The target was a GGDEF domain-containing protein from Pseudomonadota.

Target sequence: MSQATIELCEKFLYTLEWLLAVTKRYTSQVHFGLVHINFSNPRLLGDTYGAQEATHKLDQILINLQAAFRKTDLVARDGVDFWVLVPFTPTDEILADKIREIIAIASQSSLEIVERDISIFSLPFCVPELNQDYTAAEFLAYLKKNHVRLASHKIVLPPVTS

Starting binder: HNSEEAVLKAKQGKVVISLLSDVMSEEKAKELNKLKDEIEEKDDKEQEEIIDKVEPILVKYLLIYWKKYENQ

The two are predicted to dock like this:
């Protein structure tokens, strides 16, 4: 990872961890969204572009996402997974439509050959999962494992083939 | 409160202060940057104590900023 990418990942995780703690202390006052984007077929990316070029294209996605979201929105990359932290934004159909469009444009012409699986989470959750003390990394792993159950919106952008 | 927890909380608070200083008004950004500089001169326990004290203000500023962009 580049030096800038490493710093952004730390900024993302520290901010998320702070928000998780603050939502417990300021019940009903602090809300935020998390967006998870998964490029579902890394093998096809590797077969099509080669490992080096596929990685460069994914790095370009990170840059495009950073440009498309607000200054307070934070973006992190972990392989073919991307996370966007969207502070105090209602996770409604309007946001979901904006995110769909941003991701479609960001992956256009190079990475749209694979499915993009998008999960939008509305935090804090109303269920008992908020009673556990997660690190930010543990929380993201939990969301990834349970995204079908926990996401308030699911968006699947099918692959575009010629 | 062990020293690892204090260090972590101080890092989290300073990251949030930096985030807010990038997006708030020039006047508030100057106040936040001054606060950050004052915090950096303290040991980890004092940093944690200051962060705990100012947390309601940080939450207030974050909510003010977020509300401005809610309608865009």
């Amino acid at each position: 990872m580049s030096q800038a990418t490493i710093e952004l990942c730390e900024k993302f995780l520290y901010t998320l961890e702070w928000l998780l703690a603050v939502t417990k202390r300021y019940t009903s006052q602090v809300h935020f969204g998390l967006v998870h984007i998964n490029f579902s077929n890394p093998r096809l990316l590797g077969d099509t572009y080669g490992a080096q070029e596929a990685t460069h294209k994914l790095d370009q996605i990170l840059i495009n996402l950073q440009a498309a979201f607000r200054k307070t929105d934070l973006v992190a990359r972990d392989g073919v997974d991307f996370w966007v932290l969207v502070p105090f934004t209602p996770t409604d159909e309007i946001l979901a439509d904006k995110i769909r469009e941003i991701i479609a444009i960001a992956s256009q012409s190079s990475l749209e050959i694979v499915e993009r699986d998008i999960s939008i989470f509305s935090l804090p959750f109303c269920v008992p999962e908020l009673n556990q003390d997660y690190t930010a990394a543990e929380f993201l792993a939990y969301l990834k494992k349970n995204h079908v159950r926990l996401a308030s919106h699911k968006i699947v952008l099918p692959p575009v083939t010629s | 409160h062990n020293s690892e927890e204090a260090v972590l909380k101080a890092k989290q608070g300073k990251v949030v202060i930096s985030l807010l200083s990038d997006v708030m008004s020039e006047e508030k950004a100057k106040e936040l940057n001054k606060l950050k500089d004052e915090i950096e001169e303290k040991d980890d326990k004092e940093q944690e104590e200051i962060i705990d004290k100012v947390e309601p203000i940080l939450v207030k500023y974050l909510l003010i900023y977020w509300k401005k962009y809610e309608n865009q």

All structures and binding effects described here were predicted by a model, and none was measured in an experiment.

## Mutant 1: position 55

With p.Glu55Asp introduced into the binder, predicted binding stayed about the same, so the starting design remained the current lead. Glu55, on the binder's third helix, had formed a salt bridge with target Arg25, hydrogen-bonded to Tyr26 and lain against Val22 and Tyr26. The shorter aspartate kept the bridge and traded the rest for a hydrogen bond to target Trp18, apparently an even exchange.

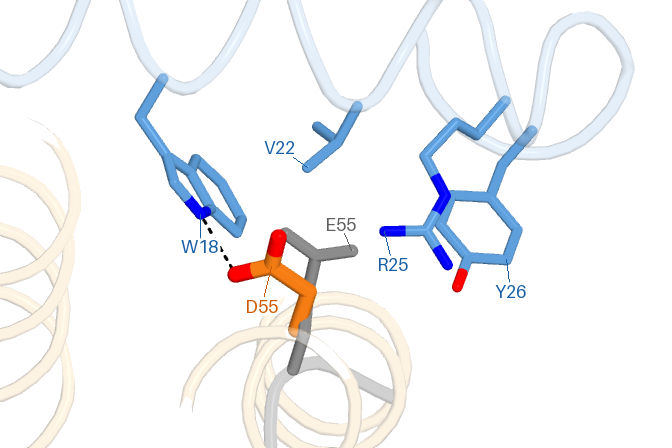
p.Glu55Asp beside target Trp18, Val22, Arg25 and Tyr26, with the old side chain gray, the new one orange and target residues blue. These views use one predicted model apiece and draw its polar contacts as dashes; the discussion ignores those that don't recur across predictions.

## Mutant 2: position 55

The p.Glu55Ala mutant's predicted affinity sank far below the current lead's. The complex could not be modelled reliably. Alanine has neither charge nor reach, so losing the pairing with target Arg25 was a likely cause.

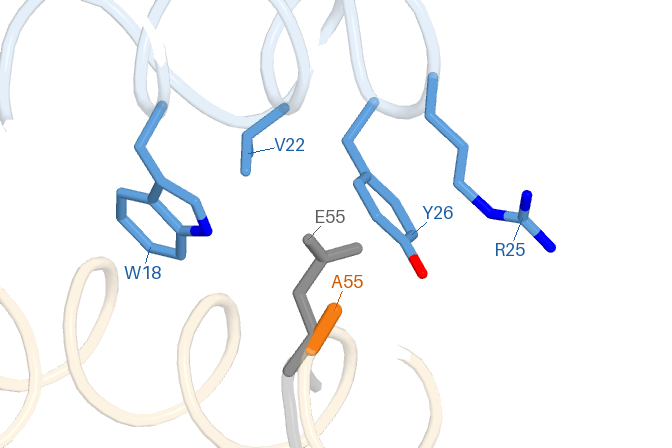
p.Glu55Ala with target Trp18, Val22, Arg25 and Tyr26.

## Mutant 3: position 15

For p.Val15Asp, the prediction was a large impairment. Val15, on the binder's first helix, had rested against target Lys11 and Tyr14. No trustworthy binding mode emerged; presumably, burying a carboxylate against the tyrosine ring cost more than the nearby lysine could repay.

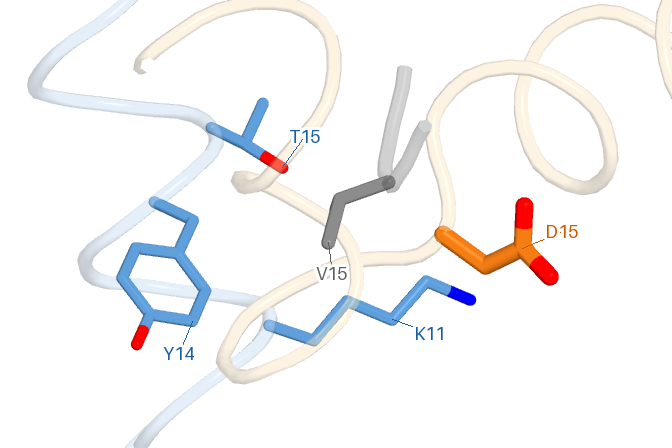
p.Val15Asp laid onto the earlier design's pose, near target Lys11, Tyr14 and Thr15.

## Mutant 4: position 16

When p.Val16Phe was introduced, modelled binding weakened sharply. The binder's Val16 had sat against target Trp18. The mutant's placement was uncertain, but a phenyl ring may simply have been too large for a space that suited valine.

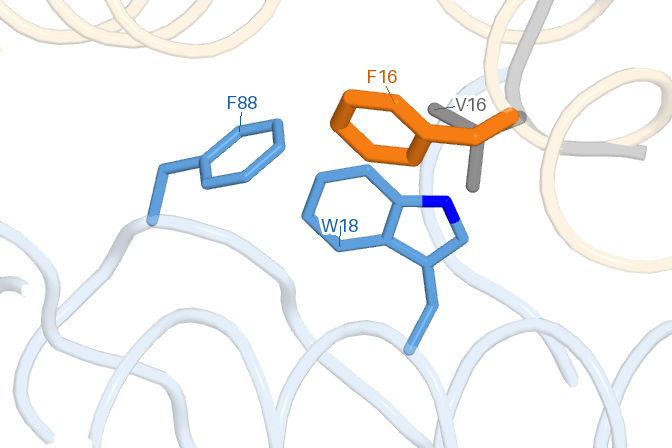
p.Val16Phe with target Trp18 and Phe88.

## Mutant 5: positions 23, 56 and 63

The expected affinity of the p.Val23Tyr, p.Pro56Leu and p.Leu63Met mutant fell far below the current lead's. Binder Val23 had contacted target Thr72, Pro56 had grazed Tyr26, and Leu63 had leaned on Phe88. The bulky tyrosine could have crowded the target's loop, but without a dependable structure or single mutants, blame could not be assigned.

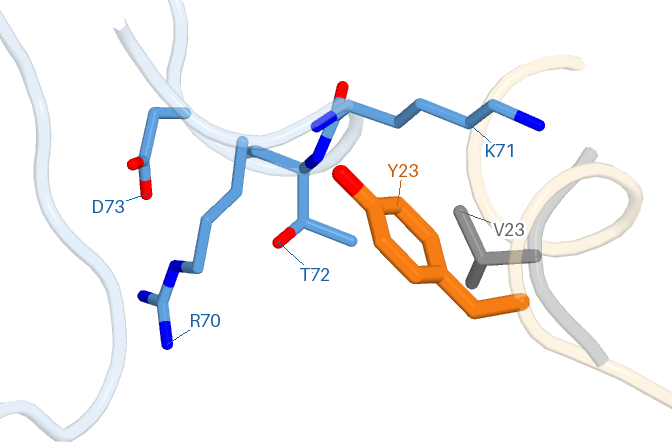
p.Val23Tyr laid onto the earlier design's pose, beside target Arg70, Lys71, Thr72 and Asp73.

## Mutant 6: position 66

For p.Trp66Gln, the prediction was a large improvement, and this mutant became the current lead. Trp66, late in the binder's third helix, had covered target Val30, Pro87 and Phe88, whereas glutamine only brushed Phe88. Those contacts did not explain the gain. Possibly the rigid indole had kept the helix from settling against these loops.

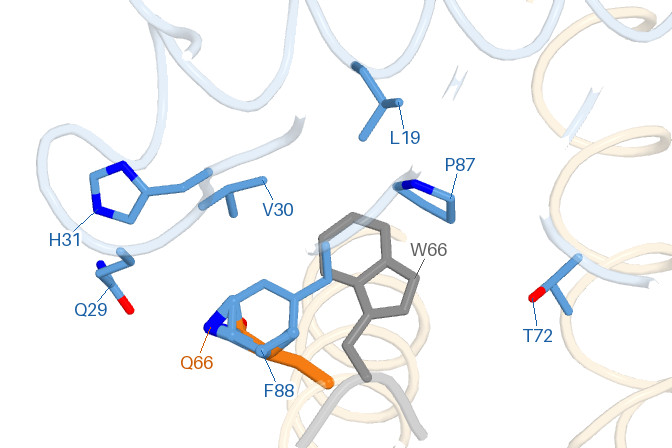
p.Trp66Gln among target Gln29, Val30, His31, Pro87 and Phe88.

## Mutant 7: position 63

Once p.Leu63Gln was introduced, predicted binding weakened. In the current lead, binder Leu63 only skimmed target Gln29, and glutamine added a hydrogen bond to that residue's backbone. Elsewhere, binder Gln12 reached target Trp18, but binder Val23 left target Thr72. The new bond, which would compete with water, apparently did not make up for the shift.

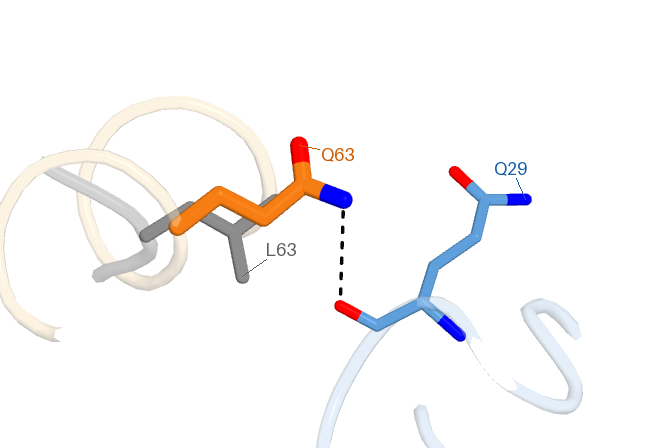
p.Leu63Gln next to target Gln29.

## Mutant 8: positions 15, 56 and 63

The computed affinity of the p.Val15Thr, p.Pro56Lys and p.Leu63Gln mutant dropped below the current lead's. Binder Thr15, shaped much like valine, stayed against target Lys11 and Tyr14, and Lys56 scarcely met Tyr26, just as proline had. Gln63 hydrogen-bonded to both backbone and side chain of target Gln29. Binder Leu62 gained target Val30, while Val23 again lost Thr72. Since p.Leu63Gln had been unfavorable alone, it may have contributed here.

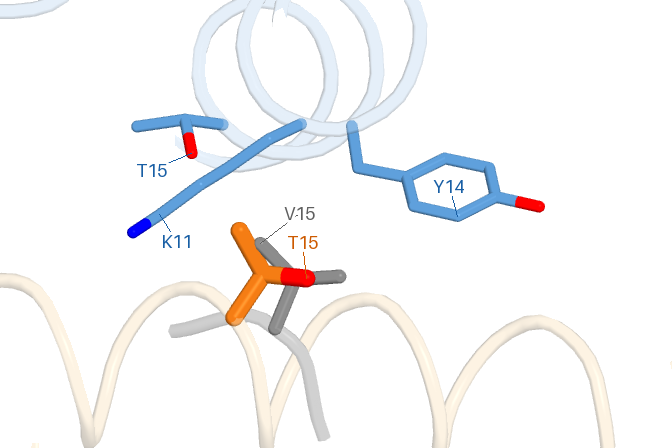
p.Val15Thr with target Lys11, Tyr14 and Thr15.

## Mutant 9: positions 16, 55 and 62

For p.Val16Ile, p.Glu55Gly and p.Leu62Ile together, the prediction was a severe impairment, with no credible arrangement of the complex. Binder Val16 and Leu62 had both pressed on target Trp18, and isoleucine would reshape each contact. Glycine removed the salt bridge to target Arg25 and tends to destabilize helices, making it a plausible, though unisolated, cause.

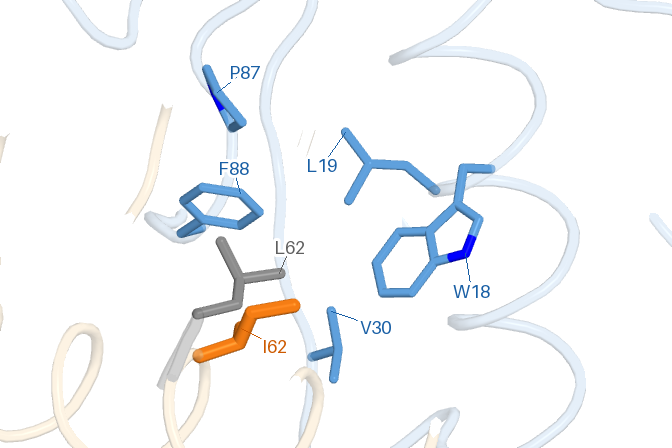
p.Leu62Ile near target Trp18, Leu19, Val30, Pro87 and Phe88.

## Mutant 10: positions 12, 15 and 65

With p.Gln12Ile, p.Val15Thr and p.Tyr65Leu introduced, predicted binding improved, and all three were carried forward in the current lead. Binder Ile12 kept glutamine's contacts with target Tyr14 and Glu17 and extended to Trp18, while Thr15 preserved those of valine. Tyr65 had hydrogen-bonded to target Thr72 and lain against it and Pro87; leucine turned to Phe88 instead. Better hydrophobic cover of the target's aromatic rings could explain the gain, though no single mutation could be credited.

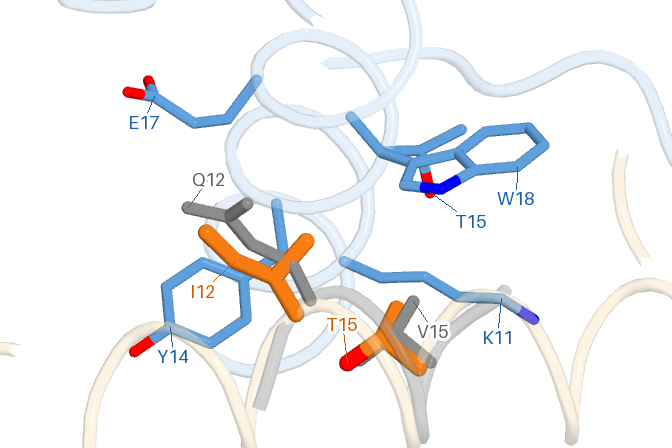
p.Gln12Ile and p.Val15Thr against target Lys11, Tyr14, Glu17 and Trp18.

## Mutant 11: positions 22, 56 and 63

The predicted affinity of the p.Asp22Glu, p.Pro56Lys and p.Leu63Gln mutant lay far below the current lead's. Binder Asp22 had made a backbone hydrogen bond with target Lys71, Pro56 had been at the edge of Tyr26, and Leu63 had by now settled on Val30. The model could not place the mutant with confidence, which left the individual effects unresolved.

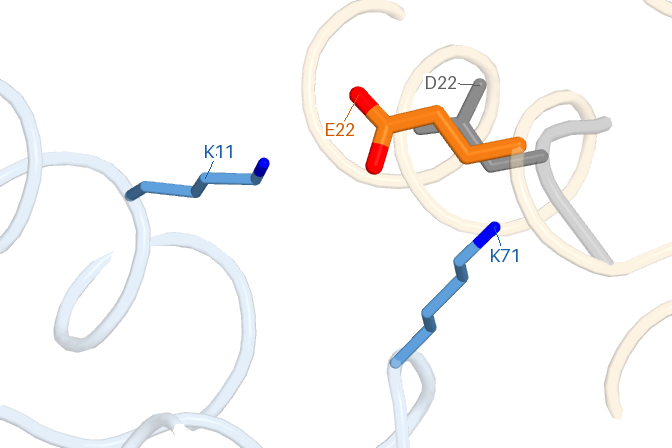
p.Asp22Glu with target Lys11 and Lys71.

## Mutant 12: position 56

For p.Pro56Lys alone, the prediction was a large impairment. Like proline, lysine hardly touched target Tyr26, and the contacts changed elsewhere. Binder Val23 lost target Lys71 and Thr72, and Val59 lost Trp18, although Leu62 gained Val30. Proline may have shaped the third helix in a way that seated the whole binder.

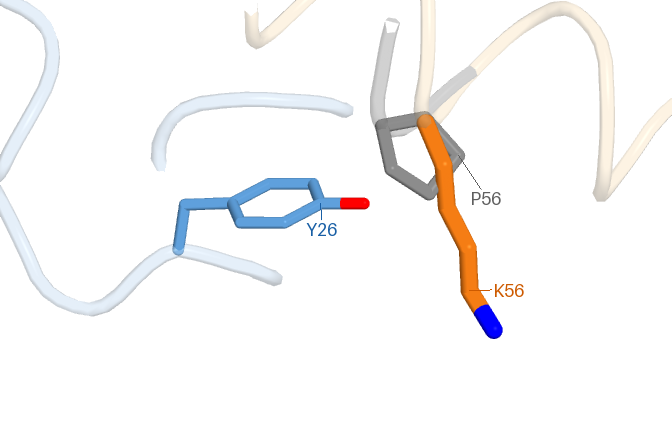
p.Pro56Lys beside target Tyr26.

## Mutant 13: positions 41, 55 and 56

When p.Glu41Lys, p.Glu55Asp and p.Pro56Lys were introduced, modelled binding weakened. Position 41, on the binder's second helix, made no lasting target contact with either residue. Asp55 held target Arg25 and Val22 and hydrogen-bonded to Trp18, while Lys56 took over the packing against Tyr26. Binder Val23 again lost target Lys71 and Thr72. The decline was milder than with p.Pro56Lys alone, suggesting partial compensation by one or both companions.

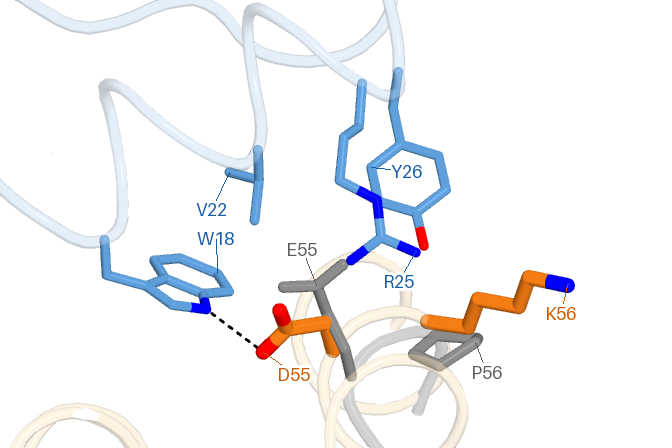
p.Glu55Asp and p.Pro56Lys with target Trp18, Val22, Arg25 and Tyr26.

## Mutant 14: position 22

The p.Asp22Glu mutant's expected affinity stayed level with the current lead's, and the mutation was not kept. The longer side chain formed a salt bridge with target Lys11, but the backbone hydrogen bond with Lys71 disappeared. One polar interaction seemed to replace another at little net gain.

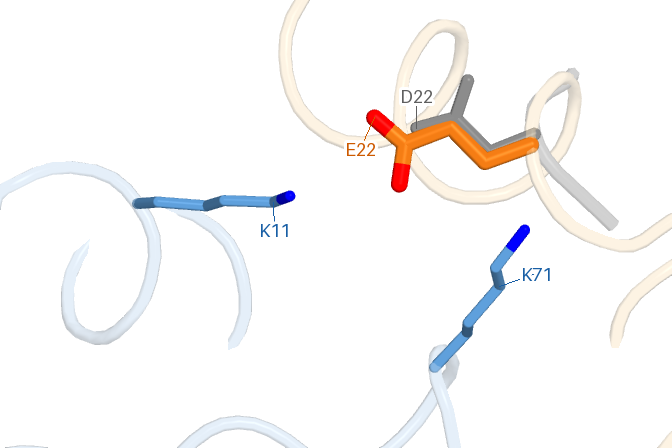
p.Asp22Glu with target Lys11 and Lys71.

## Mutant 15: positions 59, 62 and 63

For p.Val59Ile, p.Leu62Phe and p.Leu63Lys together, the prediction was an impairment. Binder Ile59 retained target Trp18, Val22 and Tyr26. Phe62 kept Trp18 and exchanged Phe88 for Leu19, Val30 and Pro87, while Lys63 gave up Val30 and only grazed Gln29. Binder Asp22 gained a salt bridge to target Lys11, but Glu55 lifted off Val22 and Tyr26. The added bulk may have displaced the helix, or the loss of Leu63 may have mattered more.

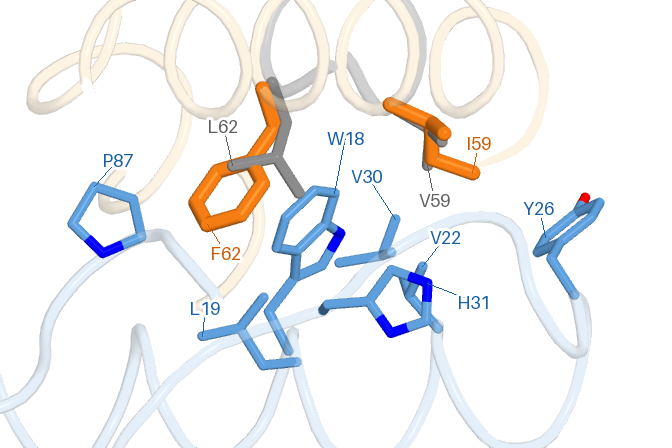
p.Leu62Phe and p.Val59Ile among target Trp18, Leu19, Val22, Tyr26, Val30 and Pro87.

## Mutant 16: position 18

With p.Ser18Glu introduced, predicted binding weakened greatly. Neither residue at this position on the binder's first helix touched the target consistently. Binder Leu62 gained target Val30 and Val23 lost Lys71, but these modest changes did not account for so large a drop.

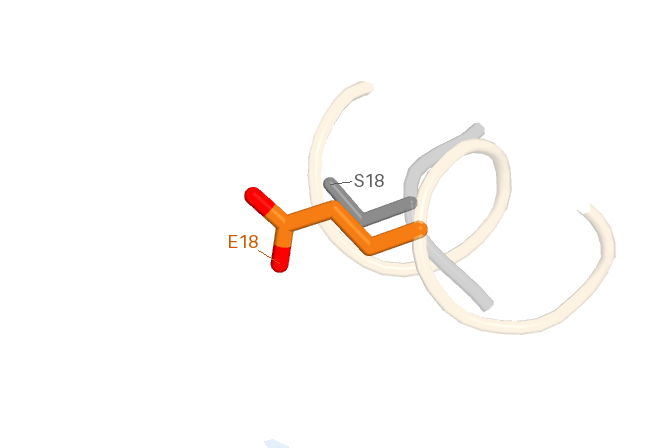
p.Ser18Glu, with no target residue close enough to be drawn.

## Mutant 17: position 55

The p.Glu55Leu mutant's computed affinity sank far below the current lead's. Leucine lay against target Trp18, Arg25 and Tyr26 but could form no salt bridge. Binder Leu62 and Leu63 picked up target Val30 and Gln29, respectively, while Val59 lost Trp18. Alongside the aspartate, alanine and glycine results, this suggested that position 55 needed negative charge more than hydrophobic surface.

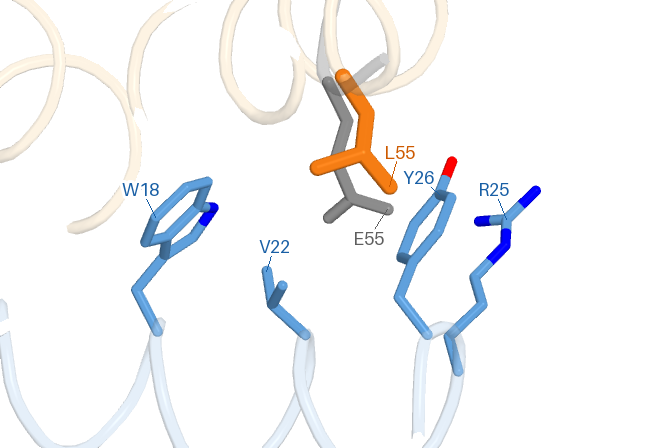
p.Glu55Leu with target Trp18, Val22, Arg25 and Tyr26.

## Mutant 18: positions 11, 19 and 69

For p.Lys11Phe, p.Leu19Gln and p.Tyr69Val together, the prediction was a large impairment. Binder Phe11 did not maintain lysine's contact with target Tyr14, and Gln19 kept Thr72 but lost Leu74. Val69 still met target Arg70 and Phe88. Binder Ile12, Thr15 and Val23 also lost target Glu17, Tyr14 and Lys71, respectively. The first helix appeared to have loosened, though the responsible mutation was not isolated.

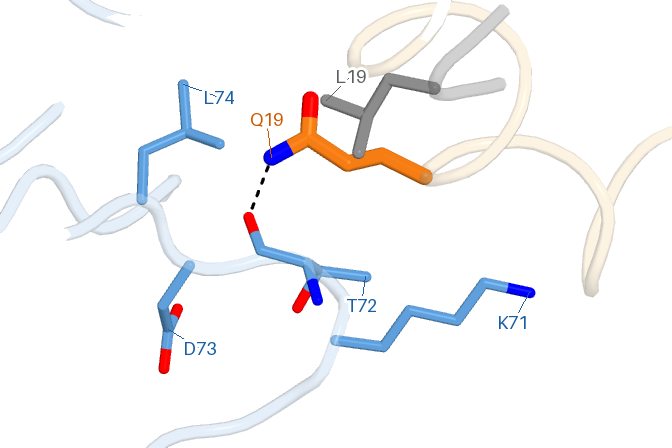
p.Leu19Gln, with the old binder laid onto the new pose, near target Lys71, Thr72, Asp73 and Leu74.

## Mutant 19: positions 12, 24 and 66

When p.Ile12His, p.Met24Ile and p.Gln66Trp were introduced, modelled binding weakened sharply. Binder His12 kept isoleucine's contacts and added a hydrogen bond to target Glu17; loop position 24 stayed off the interface. In the current lead, Gln66 hydrogen-bonded to the backbones of target His31 and Pro87, and tryptophan gave up those bonds, merely resting on Pro87 and Phe88. Binder Leu8, Glu55 and Val59 lost target Tyr14, Tyr26 and Val22, respectively. The reversion was a likely contributor, given the earlier predicted gain from p.Trp66Gln alone.

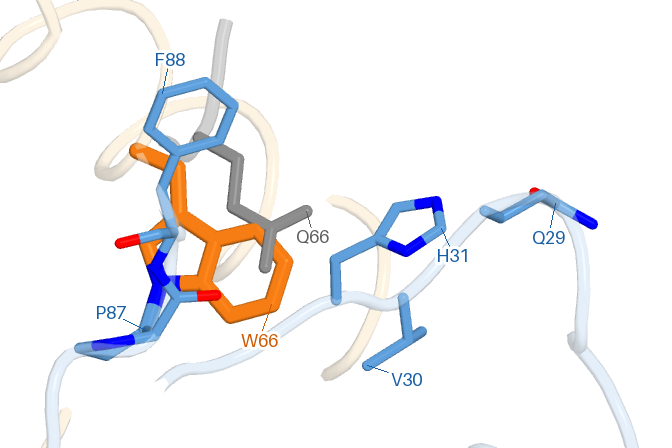
p.Gln66Trp among target Gln29, Val30, His31, Pro87 and Phe88.

## The final design

The best design was mutant 10, carrying p.Gln12Ile, p.Val15Thr, p.Tyr65Leu and p.Trp66Gln. It was predicted to bind far better than the starting design, with a confidently modelled interface.

Final binder: HNSEEAVLKAKIGKTVISLLSDVMSEEKAKELNKLKDEIEEKDDKEQEEIIDKVEPILVKYLLILQKKYENQ

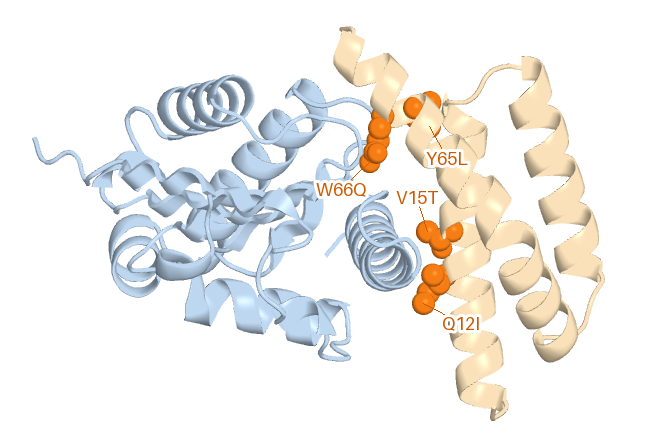
The final complex, with the target pale blue, the binder pale orange and side chains that differ from the start as orange spheres.

## What the target wanted

The predictions favored mostly aliphatic side chains of modest size around the target's aromatic residues. Binder Leu8, Lys11, Ile12 and Thr15 covered target Tyr14, while Ile12, Val16, Leu58, Val59 and Leu62 surrounded Trp18. Binder Leu19 and Val23 held the target segment from Lys71 to Leu74, a grip that slipped in many mutants predicted to be weaker. Further along, binder Leu63 met target Val30, and Leu62, Leu65 and Tyr69 gathered around Phe88.

Polar residues were favored at particular sites: an acid at binder position 55, either glutamate or aspartate, to pair with target Arg25, and glutamine rather than tryptophan at 66, within reach of the His31 and Pro87 backbones.

The predictions argued against an uncharged residue at binder position 55, aspartate at 15, phenylalanine at 16 and glutamine at 63. They also disfavored replacing Ser18 with glutamate or Pro56 with lysine, although those positions had little or no contact with the target. An added hydrogen bond or salt bridge did not by itself improve predicted binding when existing contacts were lost in exchange.